The binder covers a broad surface of a putative acetyltransferase from Actinomycetes, spanning an exposed loop, a short helix and several strands, with hydrophobic patches set among charged side chains.

Target: MPQLTVPVVNVCRSYLRAIEEYQREGGYPDFDDLDVGEPKAFADYVARLRDDPRRKVEPWMAPMTLLWWVEGAEYLGRVSIWHWLAGPLAEAGHIGYDVRPSARGRGLATPMLAAALPHATRLGIDPALVTPRVTNVASRRVIENNGGQLVEEREGRLYFHLPTAGGS

Starting minibinder: MKVRVTREGGYVLIVFYNEDKFIVAVLDPDGRLYLVDLSQPGFTRDEIKPVAKVDPKMSDEKLAELVQKIISR

All structures and outcomes here are computed predictions, not measurements. Each mutant is compared with the baseline, the best design so far.

## L38Y

Binder Leu38 sits in a loop against target Glu91 and Ala92, with a backbone hydrogen bond to Arg157. Does L38Y help or hurt binding?

It is predicted to hurt badly. No reliable bound structure emerges, perhaps because the site suits leucine's shape and cannot fit a ring.

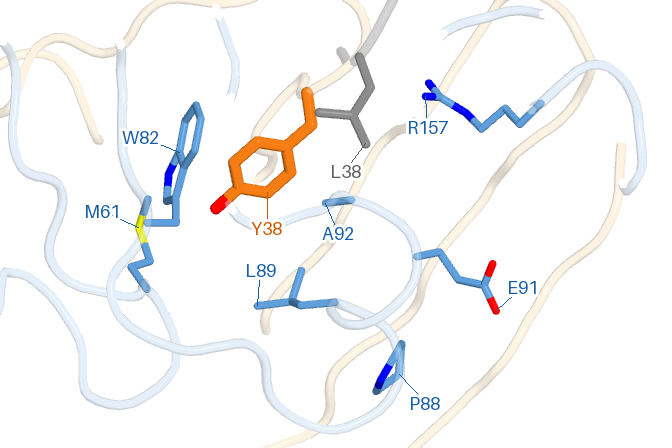
L38Y near target Glu91, Ala92 and Arg157, with the old side chain gray, the new one orange and target residues blue. Each close-up shows one of several predicted models, with close polar atoms joined by dashes; the text counts only contacts that most of the models share.

## R4Q/Y17W

On the binder's first two strands, Arg4 forms salt bridges with target Glu91 and Glu155, and Tyr17 leans on Glu155. Is complex formation favoured or disfavoured by R4Q/Y17W?

Disfavoured, in the prediction. Trp17 keeps its contact, but Gln4 finds no lasting partner. The lost salt bridges are a plausible cause, though neither swap is tested alone.

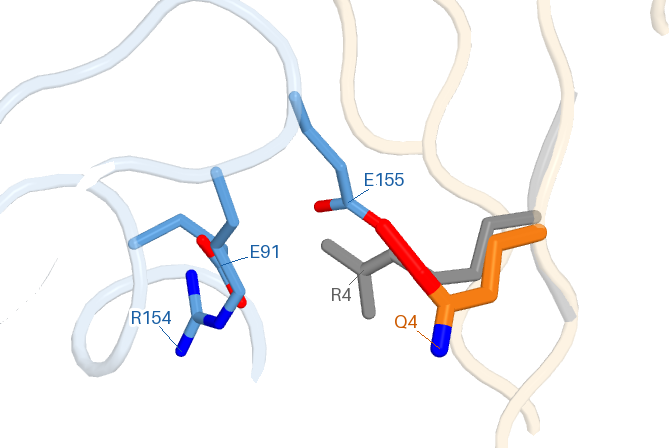
R4Q beside target Glu91, Arg154 and Glu155.

## D20E

Binder loop residue Asp20 has a backbone hydrogen bond with target Arg133. Could D20E weaken the interaction?

Unlikely; predicted binding stays similar. Glu20 keeps the bond, which probably depends little on side-chain length.

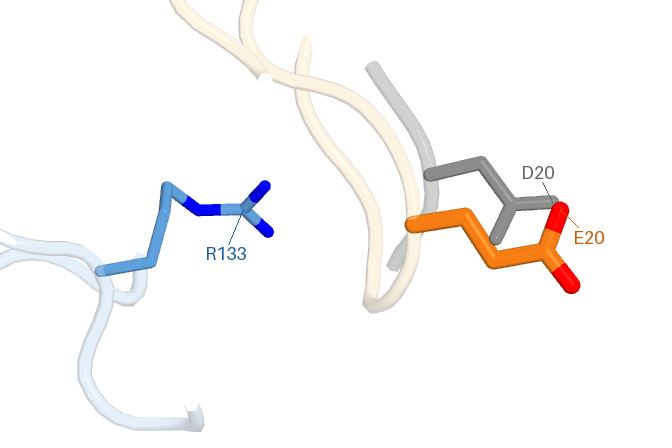
D20E beside target Arg133.

## R4K/R45E

Binder Arg4 pairs with target Glu91 and Glu155. Binder loop residue Arg45 bonds to the backbone of target Asp52 and Pro53 and lies against Val57 and Trp82. Does R4K/R45E help or hurt?

It hurts predicted binding. Lys4 holds no stable contact despite its charge, and Glu45 only grazes target Met61 and Met64. Both sites may miss arginine's reach and hydrogen bonding.

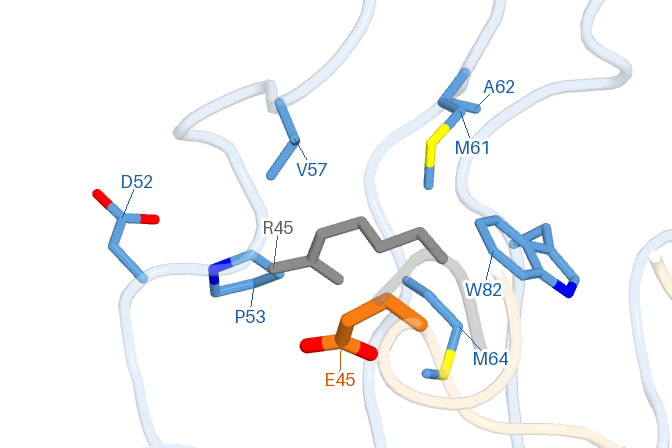
R45E among target Asp52, Pro53, Val57, Met61, Met64 and Trp82.

## N18Q/Q40M

In the binder's loops, Asn18 has a backbone hydrogen bond with target Arg133, and Gln40 rests on target Gly27 and Tyr28. Does N18Q/Q40M favour complex formation?

Predicted formation is essentially unaffected. Met40 covers the same residues, while Gln18 loses its bond, which may therefore contribute little.

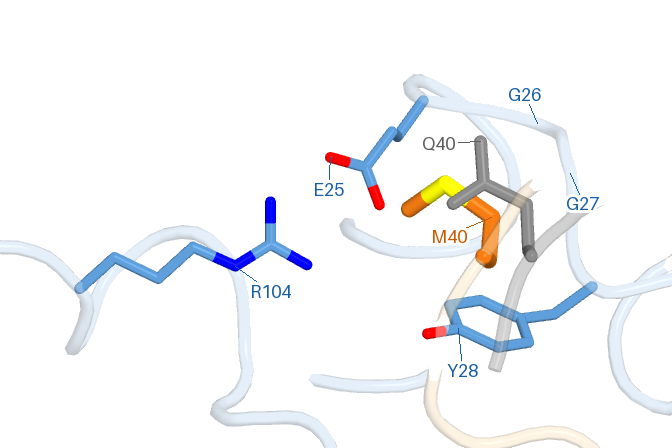
Q40M near target Glu25, Gly27 and Tyr28.

## E19R/V26R

Binder loop residue Glu19 has a backbone hydrogen bond with target Arg133, and Val26, on the binder's third strand, touches target Trp60 and Pro88. Could E19R/V26R weaken the interaction?

Yes, the predicted weakening is severe, with no dependable placement of the binder. Either positive charge could be responsible, one sitting near an arginine and the other in a hydrophobic patch.

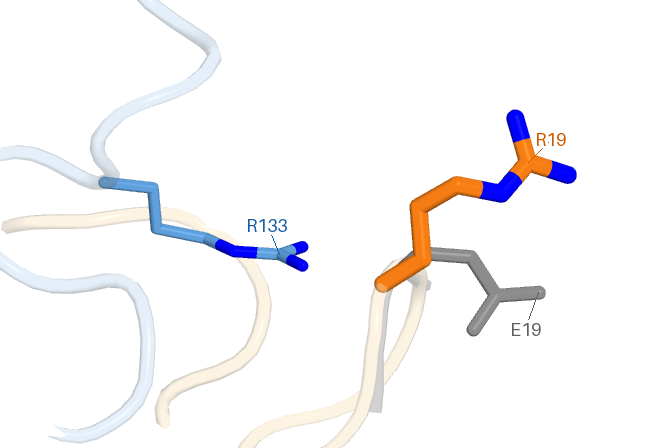
E19R near target Arg133, with the mutant overlaid on the baseline's pose.

## Q40R/G42P

Binder Gln40 rests on target Gly27 and Tyr28, while Gly42, in the same loop, skims target Arg78, Ser80 and Asp98. Does Q40R/G42P help or hurt?

It helps predicted binding and becomes the baseline. Arg40 forms a salt bridge with target Glu25 and bonds to the Gly26 backbone. Pro42 settles against target Arg78, Gly96, Tyr97 and Asp98, and neighbouring binder Phe43 gains a backbone bond with target Trp82. Charge pairing and a stiffer, better-filled loop may both contribute.

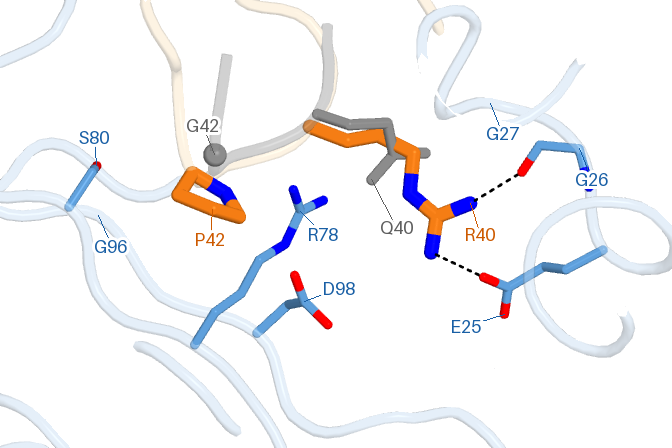
Q40R/G42P with target Glu25, Gly26, Arg78, Gly96 and Asp98.

## L38E

Binder Leu38 still contacts target Glu91, Ala92 and Arg157. Is complex formation favoured or disfavoured by L38E?

Strongly disfavoured, by prediction, and no trustworthy complex results. Glutamate would put a negative charge beside target Glu91. Together with the tyrosine result, this suggests a need for a medium-sized hydrophobic side chain.

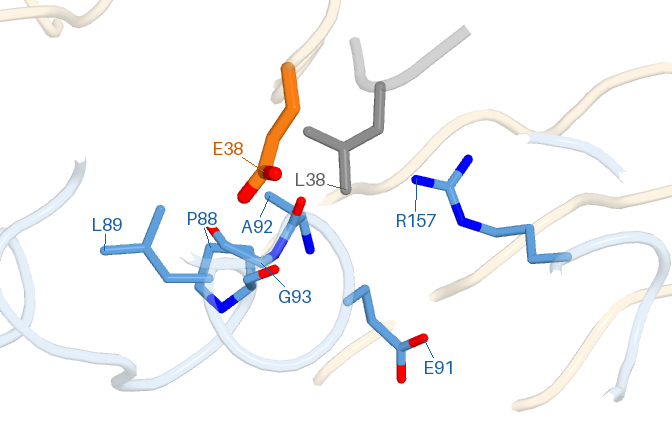
L38E near target Glu91, Ala92 and Arg157, overlaid on the baseline's pose.

## E19Q

Binder Glu19 has its backbone hydrogen bond with target Arg133. Could E19Q weaken the interaction?

Probably not; predicted binding is about the same. Gln19 retains the bond, so negative charge seems unnecessary here.

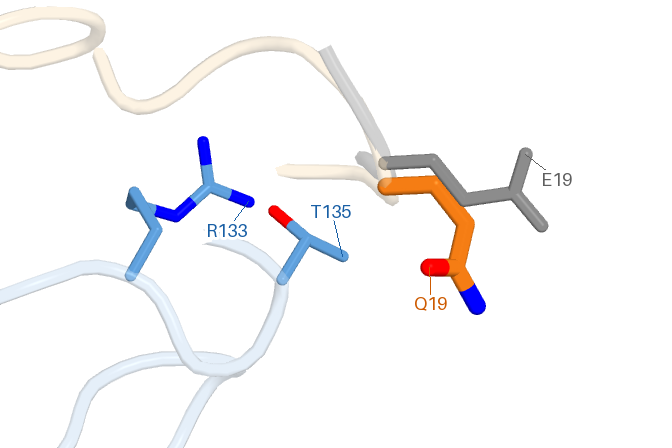
E19Q near target Arg133 and Thr135.

## D46E

In this baseline, binder loop residue Asp46 forms a salt bridge with target Arg48. Does D46E help or hurt?

Neither, according to the prediction. Glu46 only brushes that arginine and binder Arg40 loses its salt bridge, but binder Pro42 gains contacts with target Ser80 and Trp82. These changes may offset one another.

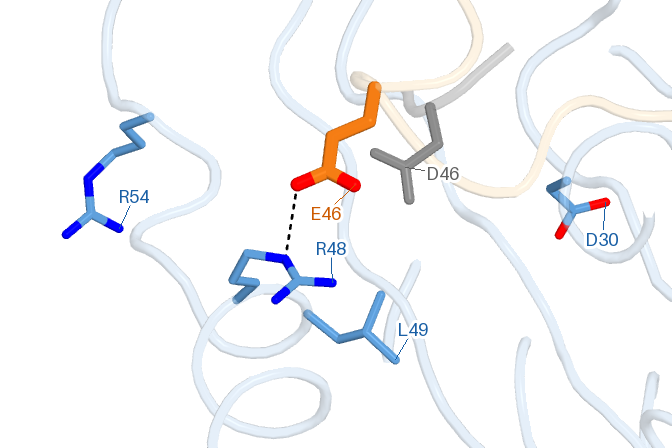
D46E near target Asp30, Arg48 and Arg54.

## E19D

Binder Glu19 meets target Arg133 through a backbone bond. Does the shorter side chain of E19D favour complex formation?

Predicted formation hardly changes. Asp19 keeps the bond, again suggesting that the backbone does the work.

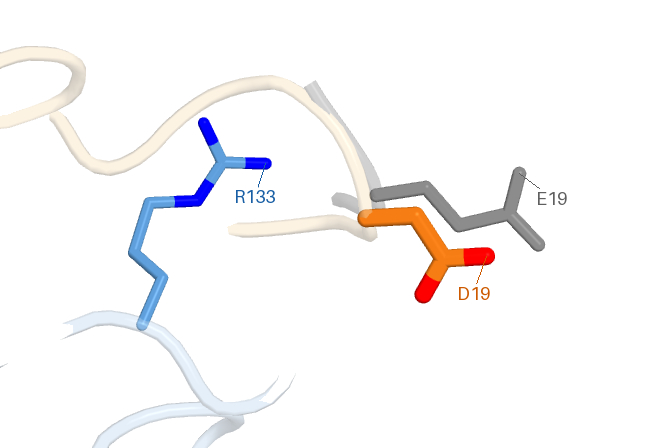
E19D beside target Arg133.

## R45Y

Binder Arg45 now forms a salt bridge with target Asp52, bonds to the Ala62 backbone and touches Met61 and Trp82. Could R45Y weaken the interaction?

Unlikely; it is predicted to strengthen it greatly, and this mutant becomes the baseline. Tyr45 nestles among target Asp52, Arg54, Arg55, Met64 and Trp82, with a backbone bond to Arg54 and hydrogen bonds to the backbone of Ala62 and Met64. A ring with a polar tip probably fills this pocket better than arginine or glutamate, outweighing the lost salt bridge.

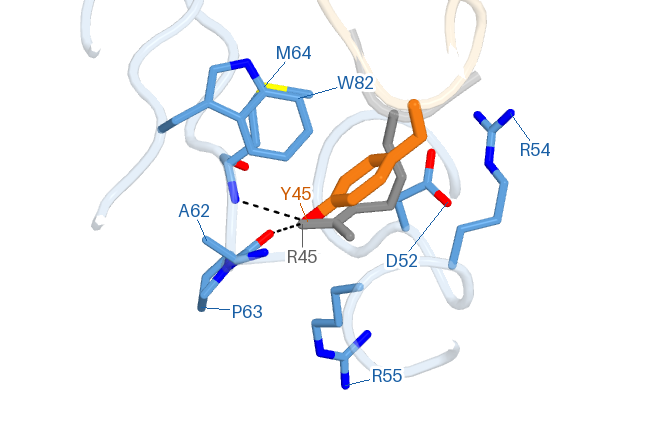
R45Y among target Asp52, Arg54, Arg55, Ala62, Met64 and Trp82.

## D28I

Asp28, on the binder's third strand, lies near the similarly charged target Glu58. Does D28I help or hurt?

It hurts predicted binding, despite removing that apparent repulsion. Ile28 scarcely reaches target Glu58 and Trp60, and binder Val36 loses contact with Trp60. The contacts offer no clear explanation.

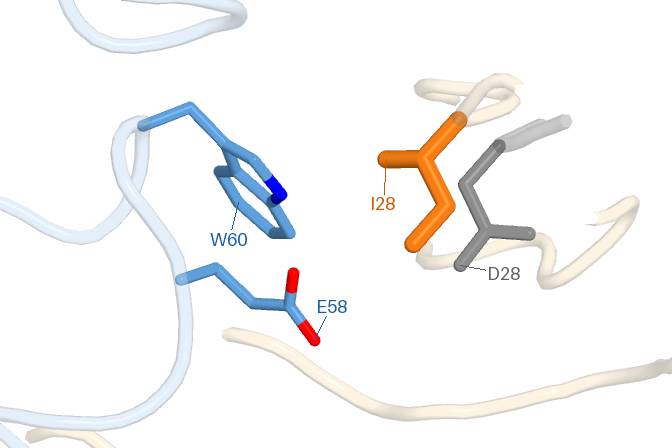
D28I near target Glu58 and Trp60.

## F22S/P42Y

Binder Phe22, on the third strand, lies against target Glu91, Arg133 and Arg157, and binder Pro42 against target Arg78 and Gly96 through Asp98. Is complex formation favoured or disfavoured by F22S/P42Y?

Heavily disfavoured, in the model. Ser22 hydrogen bonds to target Arg157 but leaves Glu91. Tyr42 reaches target Leu66, while binder Phe43 loses its backbone bonds with target Ser80 and Trp82. Lost packing, a disturbed loop or both could be responsible.

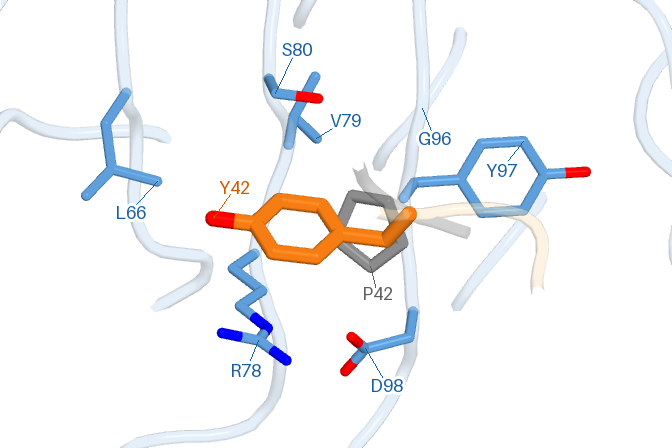
P42Y among target Leu66, Arg78, Ser80 and Tyr97.

## F22W

Binder Phe22 sits among target Glu91, Arg133 and Arg157. Could F22W weaken the interaction?

Yes, a large loss is predicted. Trp22 keeps Arg157 but trades the other two for target Glu155, bonding to its backbone. The binder shifts, and its Val36 leaves target Pro88. The larger ring probably cannot fit where phenylalanine does.

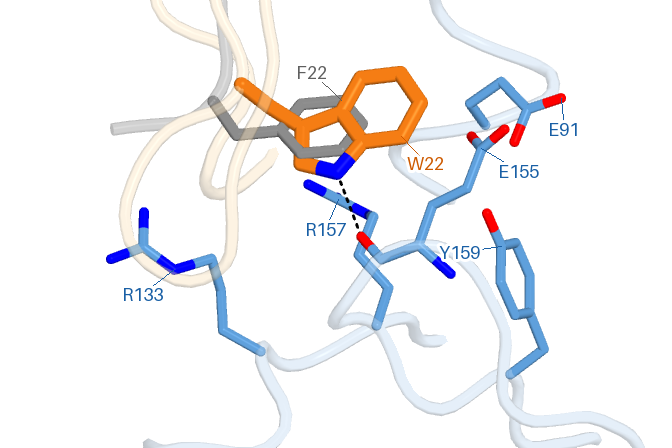
F22W near target Glu91, Arg133, Glu155 and Arg157.

## R32K

Arg32, on the binder's fourth strand, has only slight contact with target Glu58. Does R32K help or hurt?

Neither; predicted binding stays level. Lys32 forms a salt bridge with Glu58, but such a pair at the edge of the interface may add little in water.

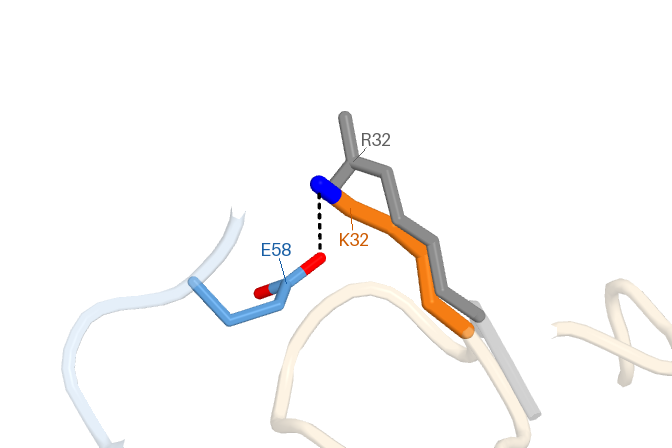
R32K beside target Glu58.

## V26I/I48M

Binder Val26 touches target Trp60 and Pro88, and Ile48, on the binder's fifth strand, also touches Trp60. Is complex formation favoured or disfavoured by V26I/I48M?

Markedly disfavoured, as computed. Both positions keep their partners and Met48 adds target Met61, but binder Leu13, Tyr34 and Val36 lose contact with target Gly87, Met61 and Pro88, respectively. Either swap may upset a close fit.

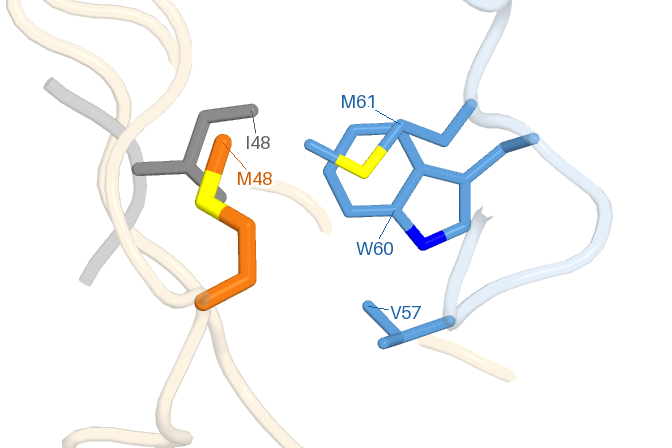
I48M near target Val57, Trp60 and Met61, with the baseline binder overlaid on the new pose.

## What the target wants

The best design carries Q40R/G42P/R45Y and is predicted to bind far better than the starting one.

Final binder: MKVRVTREGGYVLIVFYNEDKFIVAVLDPDGRLYLVDLSRPPFTYDEIKPVAKVDPKMSDEKLAELVQKIISR

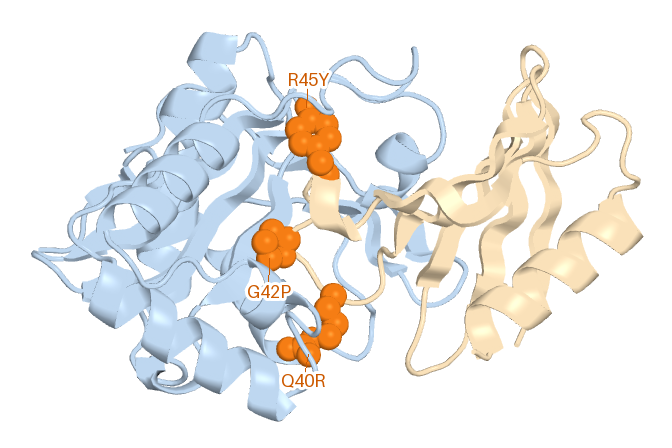
The final complex, with the target pale blue, the binder pale orange and side chains that differ from the start as orange spheres.

The predictions favour a closely fitted binder loop: leucine at 38 against target Glu91 and Ala92, and tyrosine at 45 between target Trp82 and the backbone around Ala62. They also favour, as a pair, arginine at 40 near target Glu25 and proline at 42 on the target's strands.

On the binder's sheet, they favour phenylalanine at 22 and aspartate at 28. Evidence from paired swaps also supports keeping Arg4 for target Glu91 and Glu155, and Val26 and Ile48 against target Trp60. Binder positions 18 to 20, 32 and 46 tolerate conservative changes without predicted gain.

The predictions argue against a ring or an acid at binder position 38, a larger ring at 22 and, less certainly, extra bulk or charge against target Trp60 and Pro88. Overall, they reward a good fit more reliably than an added salt bridge.